The surface that this nanobody covers on its target, a DUF6197 family protein from Streptomyces, has two kinds of chemistry. Helices and a neighbouring loop present nonpolar methionine, valine and tryptophan side chains, while the region beside them is rich in negatively charged aspartates.

Target sequence: MTPEEILNSAADIIRRDGWYQGDNDNGDSSRGPVCLMGAIGRACTGNSRASIVDTMGDFEPGWEAAGDAVQRVVATIGTDYVGNWNDRRERTAEDVLLTLKKAAND

Starting nanobody sequence: EVKLVESGGGLVQPGGSLRLSCAASGSISRIYLMGWYRQTPGKQRDLVADIRDRGRTYYGDSVKGRFTISRDNTKNTVYLQMNSLKPEDTAVYYCYGIFGDFRFYWGQGTQVTVSS

Folding the sequences together gives this model.
């Protein structure tokens, strides 16, 4: 997957499964609501909680693309504190979806 | 770049304890996740435990209640306290982490052998 495909898939995951504020999901790592980083993890591995380690051998090219996808998010929001940004009290799911769309379009 | 160095592996009898350490060094700006996985020959890797950015922990089902992960943020170091060790815990234990560049890093591994 390319960084653009990962970011678009993450947005689709949030639309499908819901948005979560917290370290990475609500406890259902396959189908439950996810934070921004958890959505990227689920797009790459199918599991928002699973360490990328679980698929590292199977996703070596996707591993680098996932890093690049996250770096685009960092550039878009202006901070590498992505979890804190996701969890701000005023944050909305639409903020996160717009961020993913902007990062995907670079 | 980030370098991970594990220590604390060794030989131990069933029921014994070991403490693994993993120190991160290099260009560390942000630690998003650090943890441990293990590899037994001929088997898939097991995620043992990790600790995430805001301190939430995860444990694999086979180690819950026996292993404890902790972090010293002042030293960029994570620890794995392994109690009540069993022969099936025998594996190479790898430290891994995701840092400010959002790339995955892992160490060289440390052997843990639990002999009956």
């Amino acid at each position: 997957m390319t960084p653009e495909e990962i970011l678009n898939s993450a947005a689709d995951i949030i639309r499908r499964d819901g948005w979560y504020q917290g370290d990475n999901d609500n406890g259902d790592s396959s189908r439950g609501p996810v934070c921004l980083m958890g959505a990227i993890g689920r797009a790459c591995t199918g599991n928002s909680r699973a360490s990328i380690v679980d698929t590292m051998g199977d996703f070596e090219p996707g591993w680098e693309a996932a890093g690049d996808a996250v770096q685009r998010v960092v550039a878009t929001i202006g901070t590498d504190y992505v979890g804190n940004w996701n969890d701000r009290r005023e944050r909305t799911a639409e903020d996160v979806l717009l961020t993913l769309k902007k990062a995907a379009n670079d | 770049e980030v370098k991970l160095v594990e220590s604390g592996g060794g030989l131990v009898q069933p029921g014994g304890s070991l403490r693994l350490s993993c120190a991160a060094s290099g260009s560390i700006s942000r630690i998003y996740l650090m943890g441990w996985y293990r590899q037994t020959p001929g088997k898939q890797r097991d995620l043992v435990a990790d600790i995430r950015d805001r301190g939430r922990t995860y444990y694999g089902d086979s180690v819950k209640g026996r292993f404890t992960i902790s972090r010293d943020n002042t030293k960029n170091t994570v620890y794995l306290q392994m109690n009540s060790l069993k022969p099936e815990d025998t594996a190479v234990y790898y430290c891994y982490g995701i840092f400010g560049d959002f790339r995955f890093y892992w160490g060289q591994g440390t052997q843990v052998t639990v002999s009956s």

Every structure and every verdict on binding here comes from computation, not from experiment. Residues are numbered sequentially along each chain, without an antibody numbering scheme.

All three binding loops of the starting nanobody meet the target. In CDR1, Arg30 lies against target Tyr81, and Tyr32 hydrogen-bonds to the backbone of target Asp80. In CDR2, Arg52, Arg54 and Arg56 gather around target Asp23. In CDR3, Phe102 rests on target Met37, Val70 and Val74, and Phe104 on target Val53, Met56 and Trp63. Each round alters the best design so far, and its mutations are carried forward only if the variant ranks higher.

Round 1 tries Phe102→Met in the binder, and the result is a poorer predicted binder. The aromatic ring covers target Met37, Val70 and Val74, whereas the variant with flexible methionine cannot be placed reliably on the target. Losing the ring's broad nonpolar face may matter in this background, and Phe102 stays.

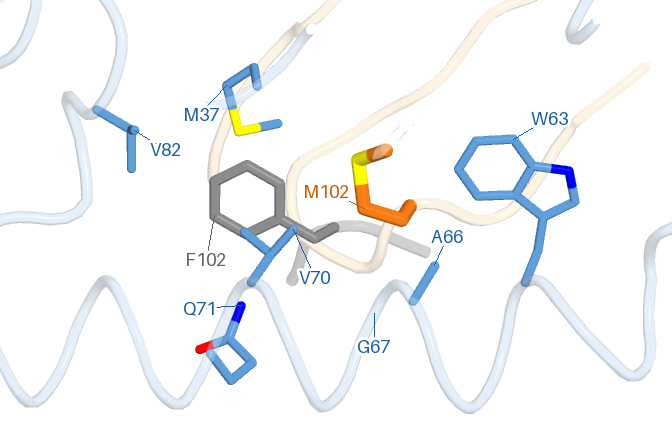
Binder Phe102→Met, with the old side chain in gray, the new one in orange, and target residues including Met37, Val70 and Gln71 in blue. In every panel, a dashed line is a polar contact in that particular model; the description keeps to bonds found in a majority of the models.

Round 2 combines Tyr96→Phe and Phe102→Tyr in CDR3, and the variant ranks lower. Binder Tyr96 has no stable contact with the target, and the variant has no dependable pose to inspect. A hydroxyl at position 102 could be awkward among the target's nonpolar side chains, but the effects of the two mutations cannot be separated.

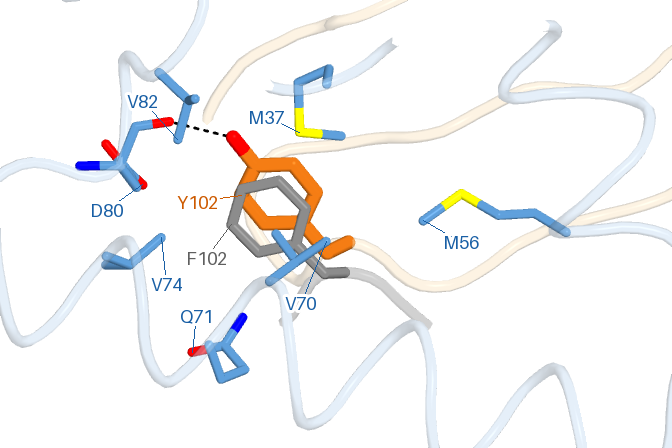
Binder Phe102→Tyr beside target Met37, Val70 and Val74.

Round 3 pairs Arg30→Val with Phe102→Met, for a predicted gain. Where arginine touches target Tyr81, the compact valine lies against both Asp80 and Tyr81, and neighbouring binder Ser29 gains hydrogen bonds to the same pair. Met102 sits against target Ile52, Gly67 and Val70. Since methionine alone ranks lower in round 1, Val30 makes the difference between those variants, perhaps by letting CDR1 settle closer. Whether methionine helps once valine is present is untested. Both mutations are carried forward.

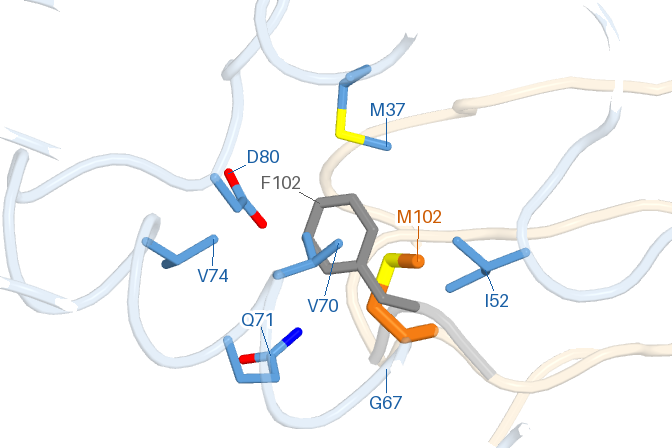
Binder Phe102→Met among target Met37, Ile52, Gly67 and Val70.

In round 4, Asp53→Asn in CDR2 brings a large predicted loss. Binder Asp53 lies near target Asp23, so removing one of two like charges might seem helpful, yet the variant finds no convincing position on the target. The contacts do not explain this, although the aspartate may help organize its own arginine-rich loop.

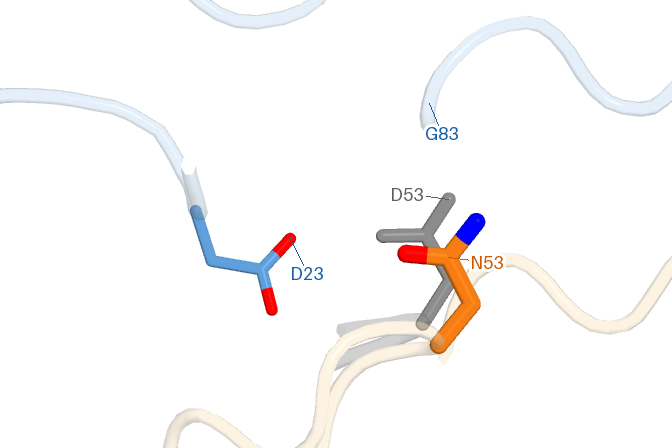
Binder Asp53→Asn near target Asp23 and Gly83, with the variant overlaid on the earlier design's pose.

Round 5 introduces Gly100→Pro in CDR3, and predicted affinity rises. Glycine offers a backbone hydrogen bond to target Gln71, while proline sets its ring against target Asp80. Binder Arg52 also gains contact with target Arg49. Proline restricts the backbone far more than glycine does, so it may hold the loop in a suitable shape as well as adding surface. Pro100 joins the best design so far.

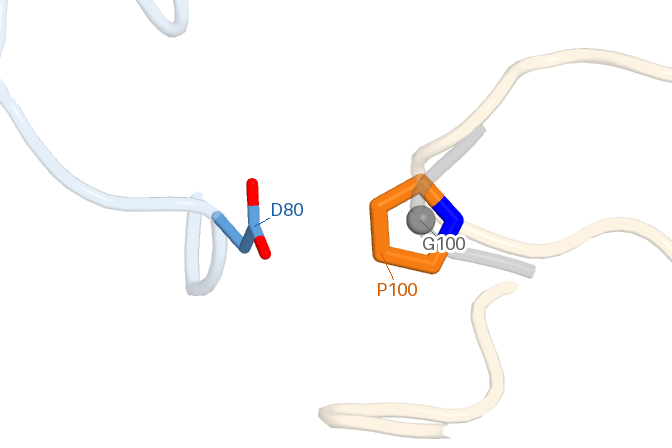
Binder Gly100→Pro next to target Asp80.

Round 6 reverses a CDR2 charge with Arg56→Glu, and predicted affinity falls sharply. Arginine forms a salt bridge with target Asp25 and hydrogen-bonds to the backbone of Asp23 and Asp25. Glutamate finds a salt bridge of its own, with target Arg49, but gives up those side-chain bonds and puts negative charge beside Asp23. The new ion pair appears to be poor compensation for the network it replaces.

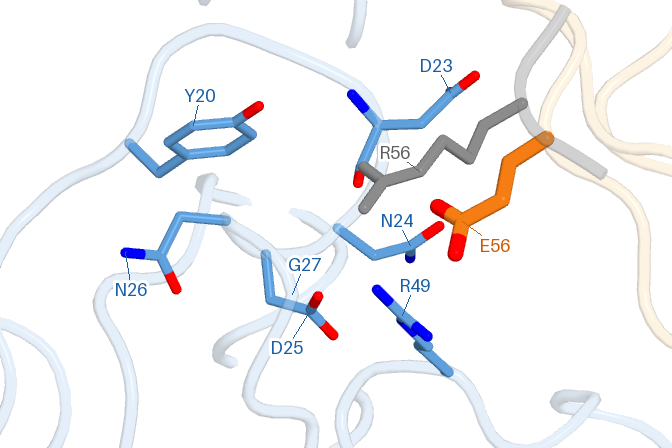
Binder Arg56→Glu with target Asp23, Asp25 and Arg49.

With Arg54→Ser, round 7 yields a far poorer predicted binder. Arg54 forms salt bridges to target Asp23 and Asp87 and hydrogen bonds to the backbone of Gly22 and Gly83, linking two separate stretches of the target. No trustworthy pose emerges for the variant. Serine, short and uncharged, is presumably unable to make the same link.

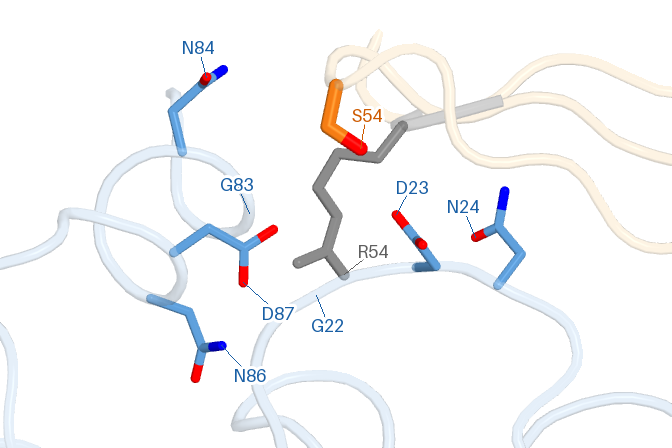
Binder Arg54→Ser amid target Gly22, Asp23, Gly83 and Asp87.

Round 8 makes Arg56→Ser and Arg103→Trp, and the pair underperforms in silico. Ser56 hydrogen-bonds to target Asp23 but loses arginine's bonds to Asp25. In CDR3, Trp103 only grazes target Trp63, where Arg103 has no persistent contact. The binder also shifts, and its Met102 loses a contact with target Trp63. The missing bonds to Asp25 echo round 6, although either mutation could contribute.

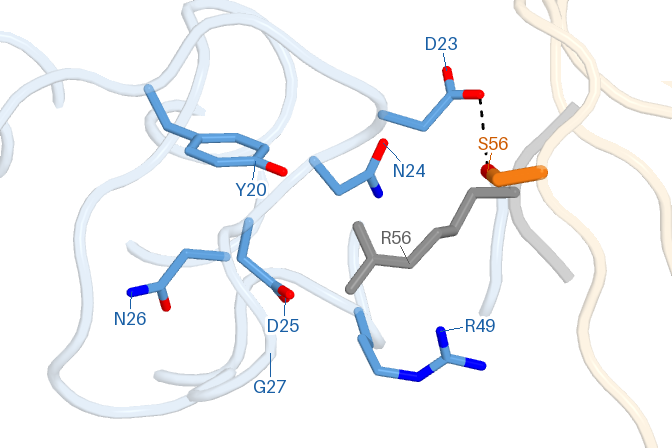
Binder Arg56→Ser beside target Asp23, Asn24 and Asp25.

Round 9 applies Asp53→Asn again, now with Pro100 present, and the variant ranks far lower. As before, removing the charge near target Asp23 leaves the binder without a reliable placement. The repeat suggests that an apparent repulsion is not reason enough to replace a residue.

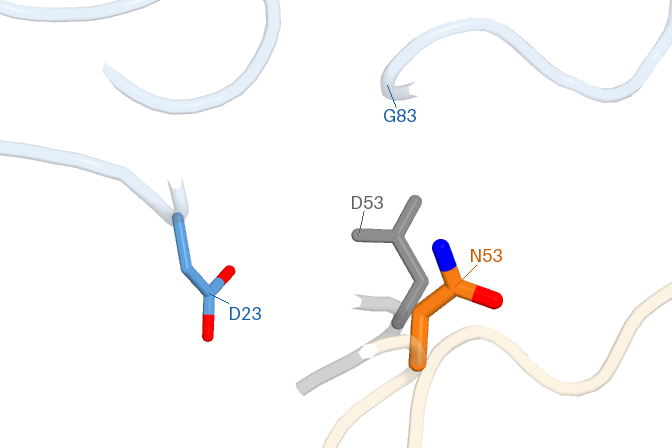
Binder Asp53→Asn with target Asp23 and Gly83.

Round 10 puts Phe104→Pro into CDR3 and gives a better predicted binder. By this stage the phenylalanine only brushes target Gly57 and Trp63. Proline instead rests against target Phe59, and binder Trp106, in the framework, gains contact with target Val53. A large ring that is hardly used may offer less than a small, rigid residue that lets its neighbours approach. The best design so far now carries Val30, Pro100, Met102 and Pro104.

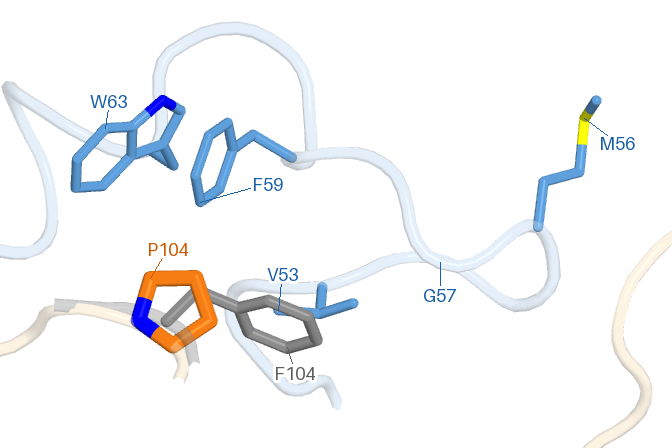
Binder Phe104→Pro near target Val53, Gly57, Phe59 and Trp63.

Round 11 changes adjacent CDR2 residues, Arg54→Tyr and Gly55→Glu, at a large predicted loss. Before the change, Arg54 bridges target Asp23 and Asp87, and the Gly55 backbone hydrogen-bonds to Asp23. Afterwards the pose is too uncertain to read. Removing a positive charge and adding a negative one probably suits this acidic patch badly, though neither mutation is isolated.

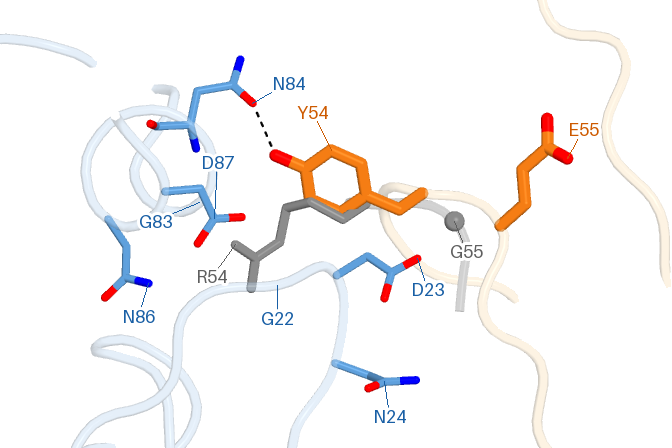
Binder Arg54→Tyr and Gly55→Glu with target Asp23, Gly83 and Asp87.

In round 12, Arg54→Tyr comes with the reversion Met102→Phe, and predicted affinity falls steeply. Tyr54 hydrogen-bonds to target Asp87 and the backbone of Gly83 and Asn84, but it forms no salt bridges and leaves Asp23 behind. Phe102 keeps methionine's contacts with target Gly67 and Val70 and adds Met56. The binder moves, so that its Arg52 pairs with target Asp54, and both Arg52 and Gly55 lose contacts with target Asp23. The new contacts seem not to repay the loosened hold on that aspartate.

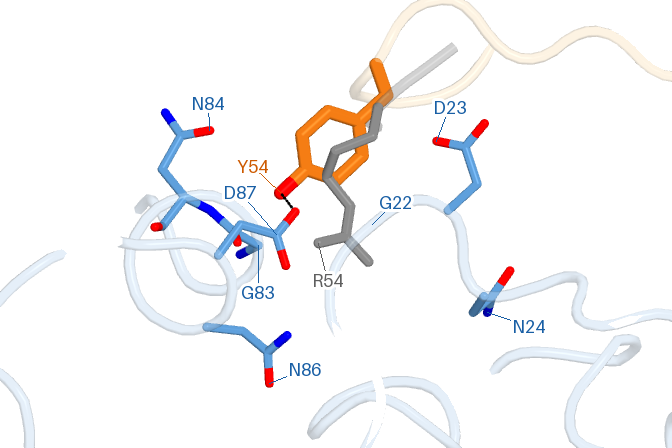
Binder Arg54→Tyr among target Asp23, Gly83, Asn84 and Asp87.

Round 13 tests Arg56→Ile with Pro100→Thr, and the variant underperforms in silico by a wide margin. Isoleucine still touches target Asp23, but the hydrogen bonds and the salt bridge to Asp25 are gone. Threonine keeps the backbone hydrogen bond that Pro100 now makes to target Gln71, yet loses the contact with Asp80. Binder Ser29 also loses its bond to target Asp80. Two parts of the interface suffer together, so the cost may be shared.

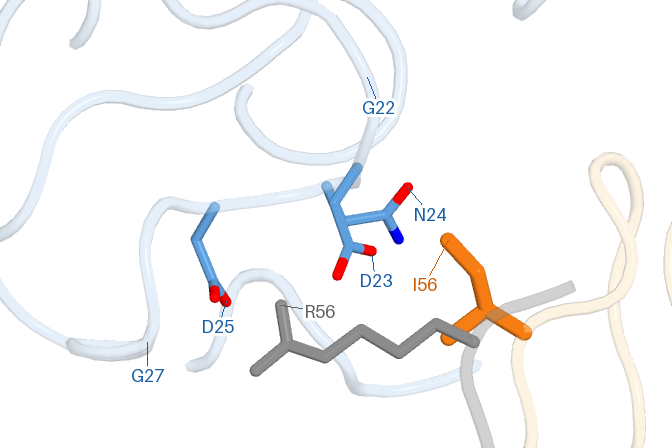
Binder Arg56→Ile alongside target Gly22, Asp23 and Asp25.

Round 14 makes the conservative mutation Val30→Leu, and the design ranks far lower. Both side chains lie against target Asp80 and Tyr81. With leucine, however, binder Ser29 loses its hydrogen bond to target Asp80 and binder Arg54 its packing against target Gly22, although binder Ile98 gains contact with target Val53. The Ser29 bond is also absent with the original arginine, which suggests that longer side chains at position 30 disturb the seating of CDR1.

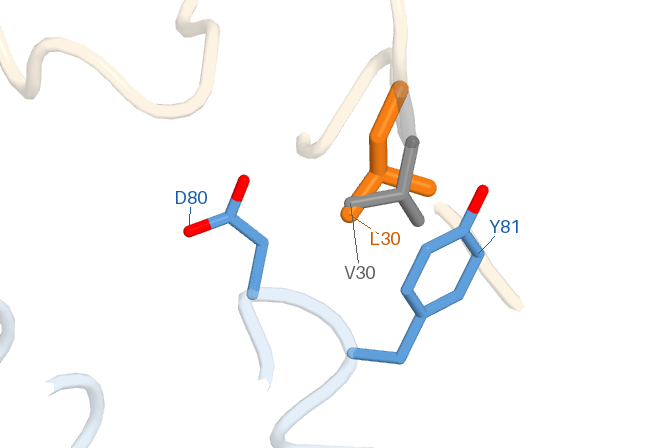
Binder Val30→Leu against target Asp80 and Tyr81.

Round 15 brings in Tyr32→Trp and Arg56→Tyr, producing a much poorer predicted binder. Trp32 keeps tyrosine's contact with target Met37 and its hydrogen bond to the Asp80 backbone, and reaches further to Val53, Val70 and Val74. Tyr56 merely leans on target Asp23, without arginine's polar bonds. The pose changes, and binder Arg52 gains a salt bridge to target Asp23 while the Arg54 backbone loses its bond there. Extra nonpolar contact does not rescue the pair, and the effect of Trp32 alone is unknown.

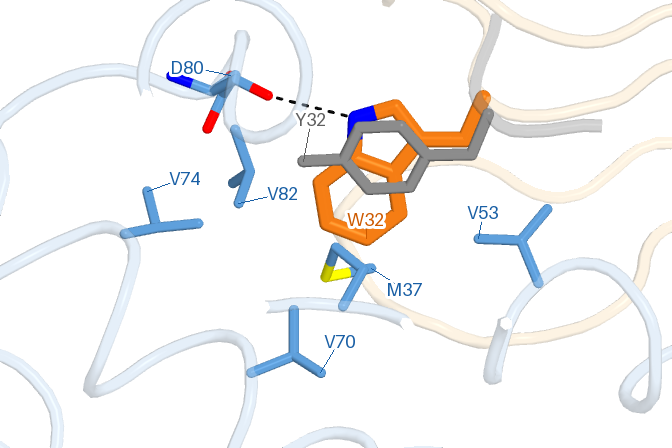
Binder Tyr32→Trp with target Met37, Val53, Val70, Val74 and Asp80.

Round 16 joins Asp53→Glu to Arg56→Trp, and predicted affinity falls. Position 53 trades the backbone hydrogen bond it now makes to target Asp23 for contact with Tyr81 and bonds to the backbone of Val82 and Gly83. Trp56 covers target Gly22 and Asp23 but does not engage Asp25. Every replacement of Arg56 so far shares that omission, making it a plausible cause, though Glu53 may also play a part.

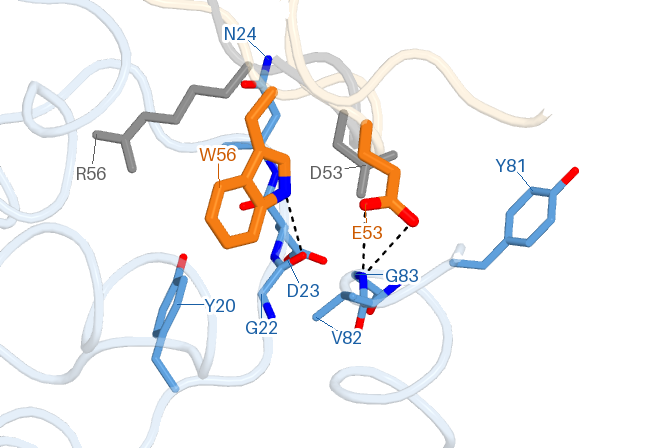
Binder Arg56→Trp and Asp53→Glu near target Gly22, Asp23, Tyr81, Val82 and Gly83.

Round 17 tries Gly55→Lys, and the outcome is a predicted loss. Glycine's backbone hydrogen bond to target Asp23 disappears, lysine finds no lasting partner, and binder Arg56 loses its bond to the backbone of target Asp25. Positive charge alone seems insufficient at this acidic patch, and glycine may permit a turn that positions the neighbouring arginines.

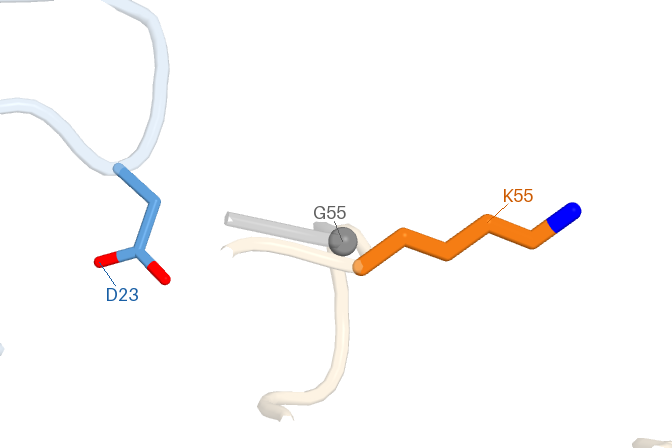
Binder Gly55→Lys beside target Asp23.

The best design overall is the one from round 10, which carries Arg30→Val, Gly100→Pro, Phe102→Met and Phe104→Pro. It is a far better predicted binder than the starting nanobody, and its interface is modelled with confidence.

Final nanobody sequence: EVKLVESGGGLVQPGGSLRLSCAASGSISVIYLMGWYRQTPGKQRDLVADIRDRGRTYYGDSVKGRFTISRDNTKNTVYLQMNSLKPEDTAVYYCYGIFPDMRPYWGQGTQVTVSS

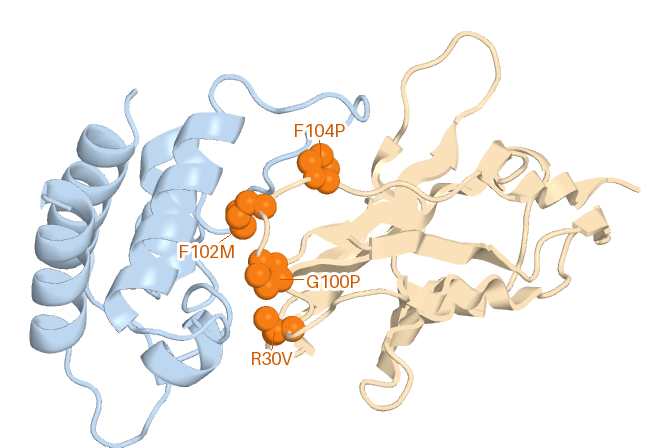
The whole final complex, with the target in pale blue, the binder in pale orange and the side chains that differ from the start as orange spheres.

Against this target, the predictions favor a CDR2 that surrounds target Asp23 with well-placed positive charges and backbone hydrogen bonds. Binder Arg54 bridges target Asp23 and Asp87, binder Arg56 reaches target Asp25, and binder Arg52 and Tyr58 lie against target Arg49. The loop's Asp53 and Gly55 are best retained, possibly for its shape. In CDR1, the preference is for a small branched valine at position 30 against target Asp80 and Tyr81, flanked by hydrogen bonds from binder Ser29 and Tyr32. In CDR3, it is for prolines at positions 100 and 104, against target Asp80 and Phe59 respectively, with a nonpolar residue at 102, here methionine in the company of Val30, over target Gly67 and Val70.

The predictions disfavor replacing Arg54 or Arg56, neutralizing Asp53, putting a charged side chain at position 55 and lengthening Val30. None of the variants that add aromatic bulk ranks higher, although each carries a second mutation. On this surface, the models reward compact side chains in CDR1 and CDR3 that leave the polar network of CDR2 intact.